# Shaping a minibinder for Immunity protein 10

A phenylalanine sits on a strand of the target, between a tyrosine and the methionine, threonine and leucine of a nearby helix. Around it lies the binding site on Immunity protein 10 of a polymorphic toxin system from Chitinophagaceae.

Target sequence: MAYEYYLQAYLNQEPQEIQVDFIIALLTKYISSAGENFVDICFDHENGCTIFMDRNSKFIGNLTISRPCSGPDFSELIYQLMQTGNFIFFEPDGKYPIILSANIEAHLPPEMIETLGKPKTAVSKEHFFELLANAR

The starting minibinder, 80 residues long: DLLEEIAEIFPKLPAKERKPFLIYLYRYFKEYFDKLYELIKSSKGGDSSELERELEIIQPQFFQYLFQSFFRNPRRKKRQ

Structure prediction before any mutation:
Amino acid sequence: MAYEYYLQAYLNQEPQEIQVDFIIALLTKYISSAGENFVDICFDHENGCTIFMDRNSKFIGNLTISRPCSGPDFSELIYQLMQTGNFIFFEPDGKYPIILSANIEAHLPPEMIETLGKPKTAVSKEHFFELLANAR
Amino acid sequence: DLLEEIAEIFPKLPAKERKPFLIYLYRYFKEYFDKLYELIKSSKGGDSSELERELEIIQPQFFQYLFQSFFRNPRRKKRQ
Repeated sequence: MAYEYYLQAYLNQEPQEIQVDFIIALLTKYISSAGENFVDICFDHENGCTIFMDRNSKFIGNLTISRPCSGPDFSELIYQLMQTGNFIFFEPDGKYPIILSANIEAHLPPEMIETLGKPKTAVSKEHFFELLANAR
Repeated sequence: DLLEEIAEIFPKLPAKERKPFLIYLYRYFKEYFDKLYELIKSSKGGDSSELERELEIIQPQFFQYLFQSFFRNPRRKKRQ
């Protein structure tokens, strides 16, 4: 089944501008191929995904992960990506969105919270992994 | 144009109806793209891999635009 994870970053209710080089640096060791608007990610022969992002921009504020896989390297990568800005993680029909710090909630558009629900805040990496496993 | 009309209506919905409506639109368009993908894949016209890849690129961009449109209040639009 085709499915997506969404990572969107906001600063004062507007899309956040994050240097694309910070994102690419986290992806580099996993990239197996790439196009203009995406990178294919390989963790091992059974685990990979495709991340859609504007690779030609100096700044980005959203990533879409297509066909998310499982495993600790993937979960760790999501956590690291979310640390580069004020990201909210969500799935379109997920139980709750996830943020990494309580102060991120004030940066989100009010319409996002009203629509997706109040995000849960991860207090540690291990707590984030637990929230991610139960968000669906 | 259709997405702009939906984005104008969305903030006018009662708060508790917004998530069900968003999920409905997501599933509706997801089914549309899945059917289009299957049609392209099953076409008799030779290798369809280029069109399949183009669809794989367009689909996430469409949903990204859809969600961003829903999460903006028209009254809070950025001005020059």

The binder's second helix runs past target Glu4, Pro92, Glu114 and Thr115, while its third lies across the strands bearing target Tyr6, Phe52 and that phenylalanine, Phe90. All structures and outcomes here are computed by a structural model, so they are plausible but untested. Each variant is made from and compared with the working design, the best one so far.

## Tyrosine 26 to lysine, arginine 76 to glutamine

What happens when the second helix gains a positive charge and the tail loses one?

Prediction: The modelled interaction gets weaker. Binder Tyr26 hydrogen-bonds to target Glu4 and rests against Pro92, whereas binder Arg76 only grazes the surface. The variant cannot be placed reliably, but the lost ring is a plausible cause, since lysine offers proline no flat face.

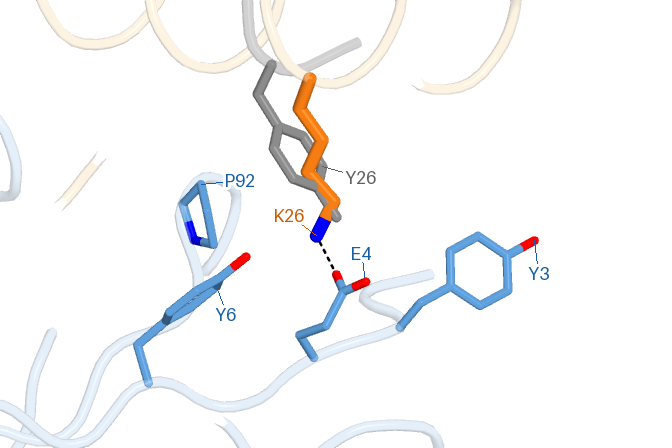
Tyrosine 26 to lysine near target Glu4 and Pro92, with the old side chain gray, the new one orange and target residues blue. Only one of the repeated predictions is pictured each time, with dashes for its possible hydrogen bonds; only those that persist from model to model count as bonds in the text.

## Leucine 22 to histidine, phenylalanine 67 to leucine, phenylalanine 71 to glutamine

Can smaller or more polar side chains serve at these helical positions?

Prediction: The variant is expected to be a weaker binder. In the working design, Leu22 touches target Thr115, Phe67 covers target Tyr6, Phe90 and Pro92, and Phe71 meets target Phe90, Met112, Thr115 and Leu116. No trustworthy pose emerges, though together the substitutions probably cover this largely nonpolar surface less well.

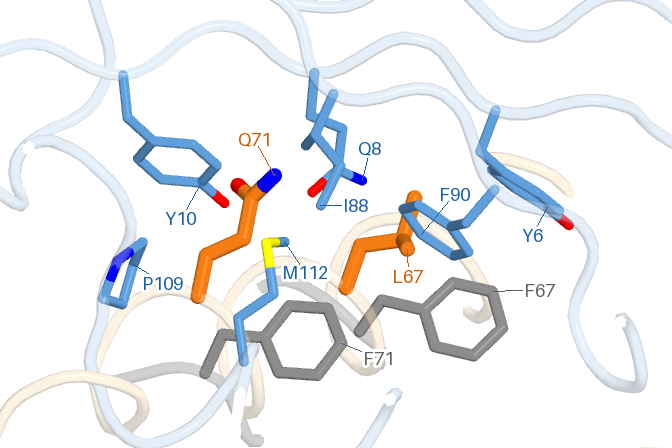
Phenylalanine 71 to glutamine and phenylalanine 67 to leucine, overlaid on the earlier pose near target Tyr6, Phe90 and Met112.

## Arginine 18 to lysine, phenylalanine 63 to tyrosine

Do conservative substitutions in the second and third helices matter?

Prediction: Modelled binding is essentially unchanged. Binder Lys18 keeps arginine's salt bridge to target Glu114 and adds one to Glu111. Binder Tyr63 still touches target Tyr6 and also reaches Glu4. Binder Phe71 loses touch with target Phe90, which may offset these gains. The starting sequence remains the working design.

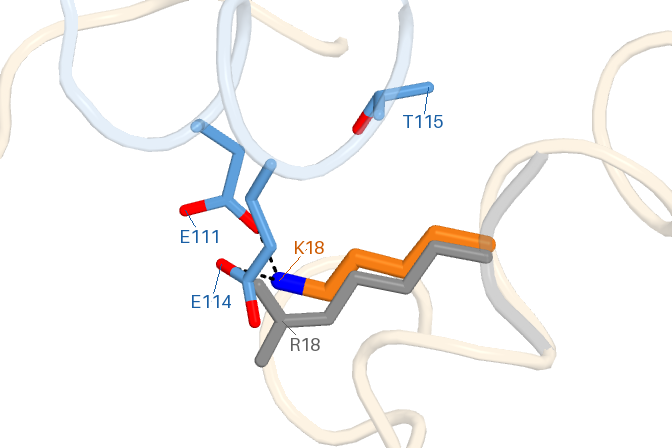
Arginine 18 to lysine beside target Glu111, Glu114 and Thr115.

## Glutamine 64 to methionine, phenylalanine 67 to arginine, lysine 78 to arginine

What if polar and nonpolar character trade places on the third helix, alongside a mild tail substitution?

Prediction: The modelled interaction gets much weaker, and the binder's placement becomes uncertain. Methionine cannot reproduce binder Gln64's hydrogen bond to target Asn62, and arginine would bring a charge against target Tyr6, Phe90 and Pro92. Either seems costlier than changing binder Lys78, which only brushes target Glu14.

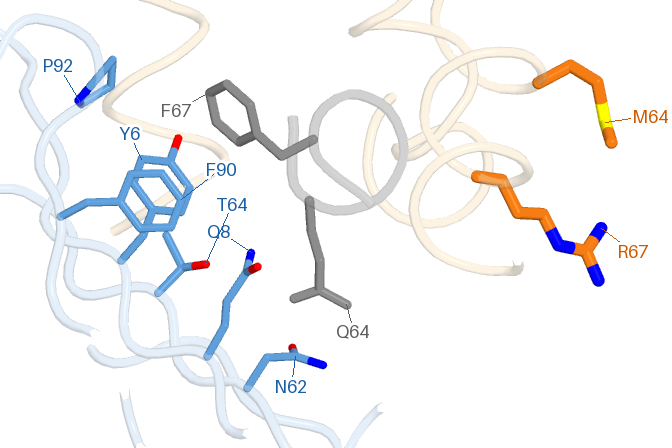
Phenylalanine 67 to arginine and glutamine 64 to methionine, overlaid on the earlier pose near target Tyr6, Asn62 and Phe90.

## Arginine 53 to glutamate, phenylalanine 71 to leucine

How does the third helix take a charge reversal and a smaller nonpolar residue?

Prediction: Computed binding is reduced. Binder Arg53 lies against target Phe38, and binder Phe71 spans target Phe90 and the nearby helix. Leucine may underfill that space, and glutamate may be repelled by target Asp40, but there is no dependable pose to confirm either idea.

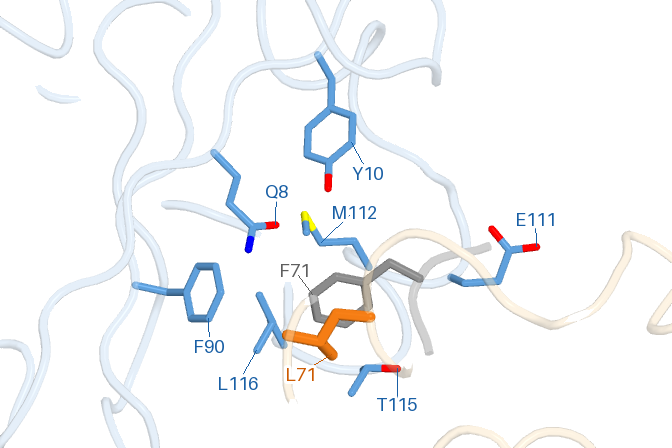
Phenylalanine 71 to leucine among target Phe90, Met112, Thr115 and Leu116.

## Lysine 19 to arginine, glutamine 68 to isoleucine

What comes of a broader cation on the second helix and a branched hydrocarbon on the third?

Prediction: This variant is expected to be a stronger binder, and it becomes the working design. Like lysine, binder Arg19 hydrogen-bonds to the backbone of target Gly94 and touches Thr115. Binder Ile68 settles against target Asn62, which glutamine hardly reaches. That closer fit may help, although the two substitutions are not separated here.

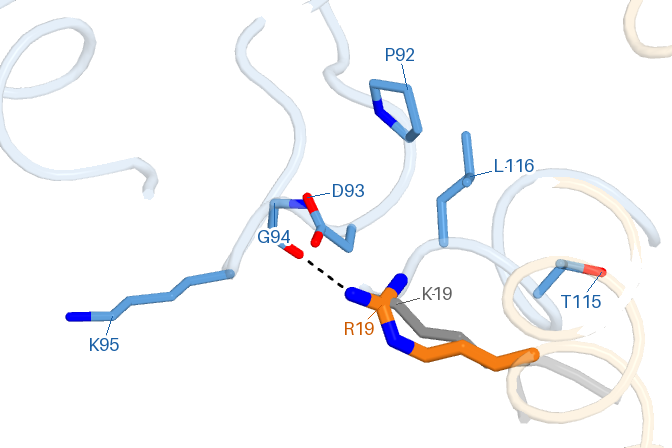
Lysine 19 to arginine near target Gly94 and Thr115.

## Tyrosine 26 to histidine, proline 60 to serine

What follows from a smaller ring on the second helix and the removal of a proline from the third?

Prediction: The modelled interaction gets much stronger, and both substitutions are carried forward. Binder His26 keeps the hydrogen bond to target Glu4 and the contact with Pro92, while binder Ser60 stays on target Phe52. Such similar contacts do not explain so large a gain. Serine may relax the helix by restoring a backbone hydrogen bond that proline cannot make.

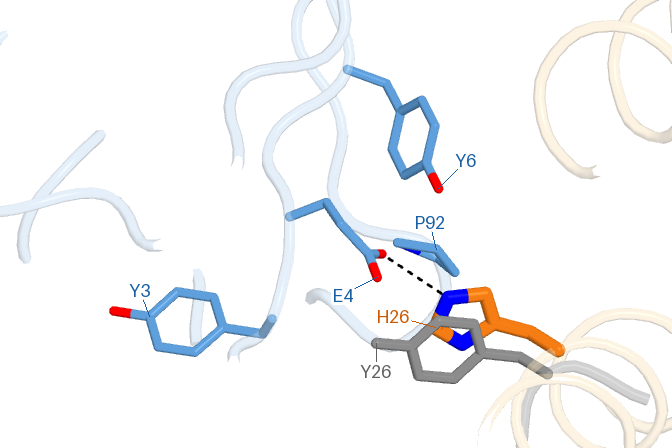
Tyrosine 26 to histidine beside target Glu4 and Pro92.

## Arginine 18 to asparagine, arginine 19 to aspartate

Can shorter polar residues replace these neighboring arginines on the second helix?

Prediction: Computed binding is sharply reduced. Binder Arg18's salt bridge to target Glu114 disappears, as do binder Arg19's hydrogen bonds to the target backbone at Gly94 and Leu116. Neither replacement holds a lasting contact, suggesting that this acidic edge favors long, positive side chains.

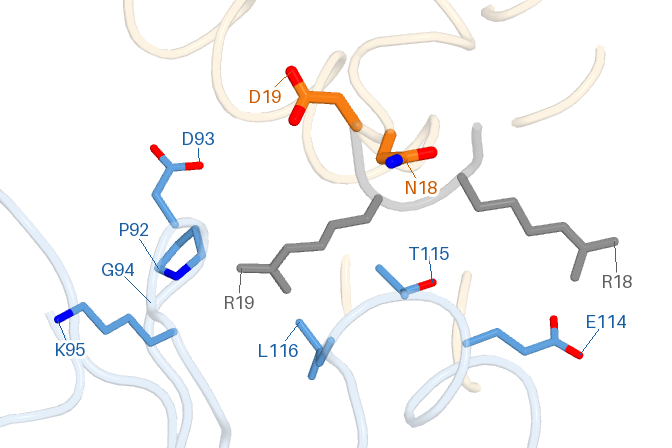
Arginine 18 to asparagine and arginine 19 to aspartate near target Gly94, Glu114 and Leu116.

## Lysine 30 to arginine, phenylalanine 63 to alanine

What if the second helix swaps one cation for another while the third sheds a ring?

Prediction: A far weaker binder is expected. In the working design, Lys30 hydrogen-bonds to the backbone of target Ala2, and Phe63 leans on target Tyr6. Alanine could leave a gap, but the model settles on no clear complex, and arginine may share the blame.

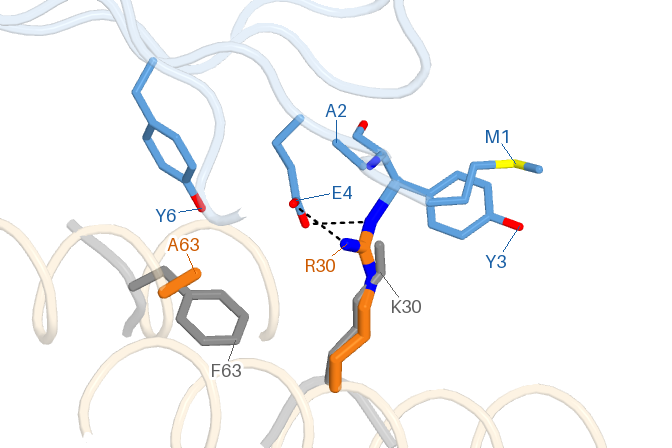
Lysine 30 to arginine and phenylalanine 63 to alanine near target Ala2 and Tyr6.

## Arginine 19 to lysine, lysine 77 to methionine

Does it matter if position 19 reverts and the tail loses a charge?

Prediction: Modelled binding holds about level, and the working design stays. Binder Lys19 keeps the bond to target Gly94 but not the one to Leu116, and binder position 77 remains free of the target. Either cation appears adequate, which hints that binder Ile68 drives the earlier gain.

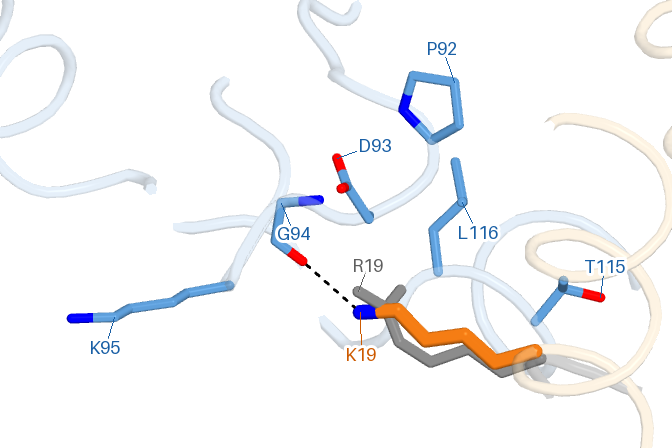
Arginine 19 to lysine near target Gly94, Thr115 and Leu116.

## Phenylalanine 10 to isoleucine, tyrosine 37 to leucine, serine 60 to glutamate

What happens when the first two helices each lose a ring and the third gains an acid?

Prediction: Computed binding is improved, and all three substitutions enter the working design. Binder Glu60 keeps serine's contact with target Phe52 and reaches far enough to hydrogen-bond to target Thr64. Binder positions 10 and 37 let go of target Thr115 and Met1, respectively, while binder Arg18 and Phe70 gain contacts with target Thr115. No single substitution can be credited.

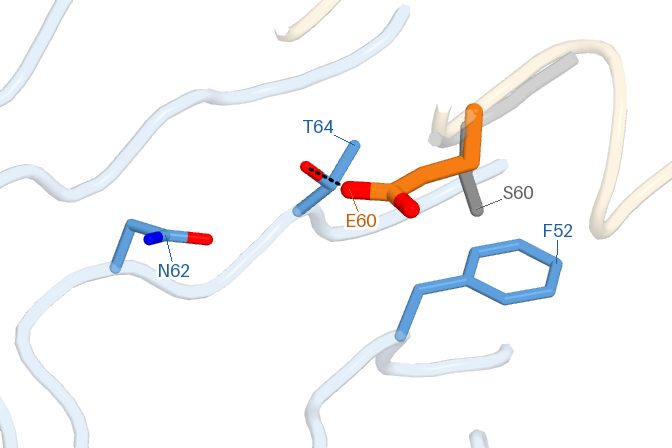
Serine 60 to glutamate beside target Phe52 and Thr64.

## Glutamate 52 to valine, glutamine 64 to asparagine

How does the third helix respond to losing an acid and shortening an amide?

Prediction: The modelled interaction is about as strong as before, and neither substitution is kept. Binder position 52 makes no consistent contact either way. Binder Asn64 only skims the strands, losing glutamine's hydrogen bond to target Thr64, so that bond seems dispensable.

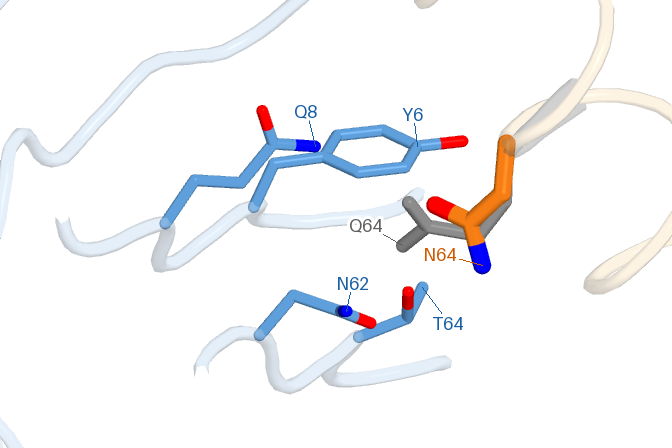
Glutamine 64 to asparagine near target Asn62 and Thr64.

## Alanine 15 to lysine, glutamate 60 to serine

What does another cation on the second helix do when position 60 returns to serine?

Prediction: Expected binding hardly moves, so the working design stands. Binder Lys15 adds a salt bridge to target Glu114, which alanine merely touches, but binder Arg18 loses its own, perhaps an even trade. Binder Ser60 retains target Phe52 and releases Thr64.

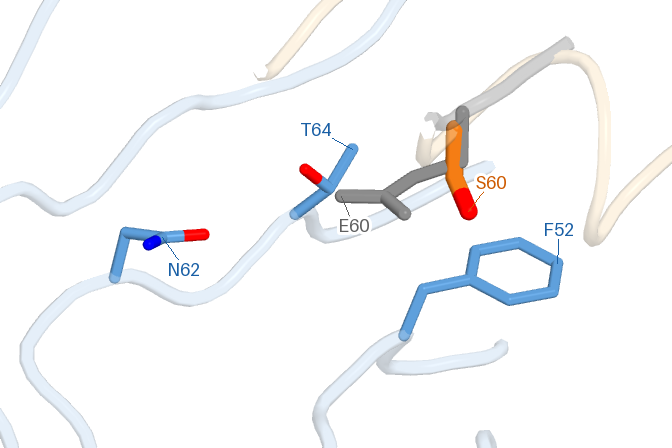
Glutamate 60 to serine beside target Phe52 and Thr64.

## Phenylalanine 71 to methionine, arginine 79 to aspartate

Can a flexible chain replace this third-helix ring while a tail charge is reversed?

Prediction: The variant is expected to be a much weaker binder. Binder Met71 still meets target Phe90, Met112 and Leu116 but misses Thr115, and binder Leu22 loses target Pro92 and Thr115. Binder position 79 has no stable contact in either form. The missing ring is the likelier cause, though an added acid could also disfavor this acidic site.

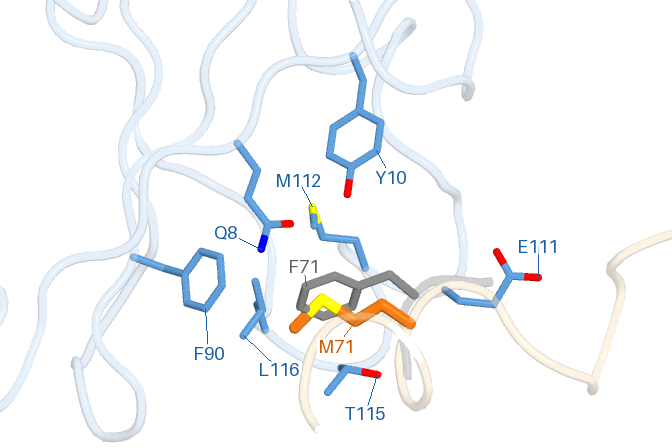
Phenylalanine 71 to methionine among target Phe90, Met112, Thr115 and Leu116.

## Alanine 15 to lysine, glutamate 60 to serine, glutamine 64 to asparagine

How do these familiar substitutions behave together?

Prediction: Computed binding is effectively unchanged, and none is adopted. Binder Lys15 again pairs with target Glu114. Binder positions 60 and 64 both give up hydrogen bonds to target Thr64, and the latter bonds to target Asn62 instead. These polar contacts appear interchangeable.

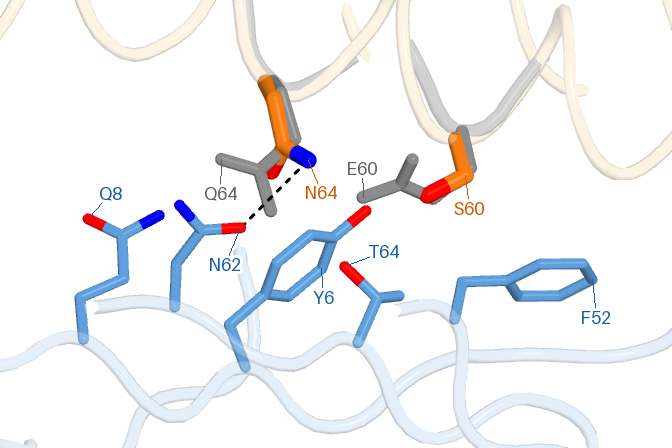
Glutamine 64 to asparagine and glutamate 60 to serine near target Phe52, Asn62 and Thr64.

## Glutamate 60 to serine, serine 69 to alanine

What results from trimming two side chains on the third helix?

Prediction: The modelled interaction stays much the same, and the working design is retained. Binder position 69 engages the target in neither form, and binder Ser60 keeps target Phe52 without bonding to Thr64. This suggests that Glu60 alone does not account for the gain it shares with binder Ile10 and Leu37.

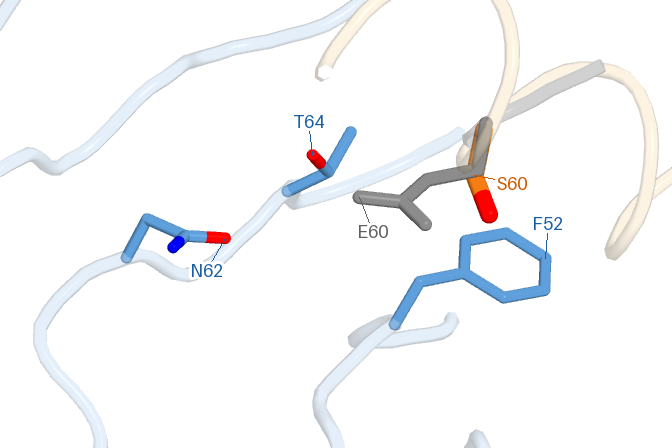
Glutamate 60 to serine near target Phe52, Asn62 and Thr64.

## Arginine 18 to glycine, arginine 53 to serine

What if the second and third helices each exchange an arginine for a small residue?

Prediction: Modelled binding is greatly reduced. Binder Arg18 pairs with target Glu114 and hydrogen-bonds to Thr115, while binder Arg53 pairs with target Asp40 and lies on Phe38. The variant's position is unresolved, but neither replacement can form a salt bridge, and glycine may also loosen the helix.

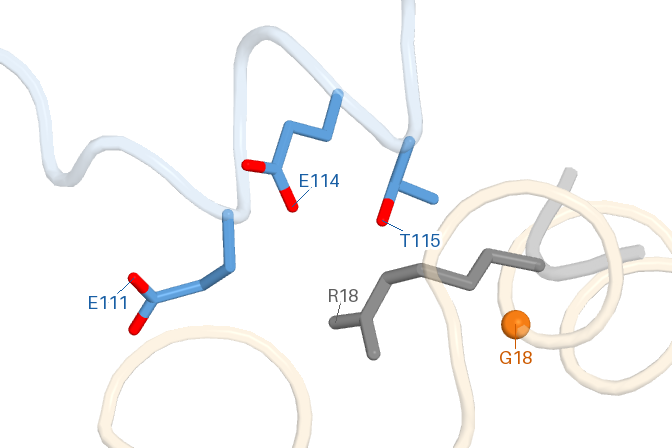
Arginine 18 to glycine beside target Glu111, Glu114 and Thr115.

## The resulting design

The best design overall: DLLEEIAEIIPKLPAKERRPFLIYLHRYFKEYFDKLLELIKSSKGGDSSELERELEIIQEQFFQYLFISFFRNPRRKKRQ

It is expected to be a much stronger binder than the start, from which it differs at Ile10, Arg19, His26, Leu37, Glu60 and Ile68.

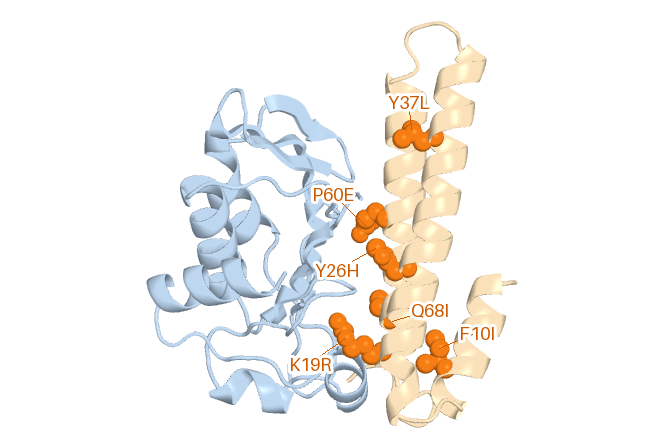
The whole final complex, with the target pale blue, the binder pale orange and side chains that differ from the start as orange spheres.

## What this target wants

The predictions favor an aromatic center, with binder Phe67 and Phe71 over target Phe90 and its neighbors, and binder Leu22 alongside. Every variant replacing either phenylalanine has reduced predicted binding, although each carries other substitutions too.

Around that center they favor long cations: arginine or lysine at binder positions 18 and 19, facing target Glu114 and the Gly94 backbone, and binder Arg53 near target Asp40. They also favor a hydrogen-bonding ring at binder position 26, a residue such as serine or glutamate in place of proline at 60, and probably isoleucine at 68. Binder position 64 accepts either amide.

The changes to avoid, by these predictions, are short or acidic residues at binder positions 18, 19 and 53, and the loss of rings at 26, 63, 67 and 71.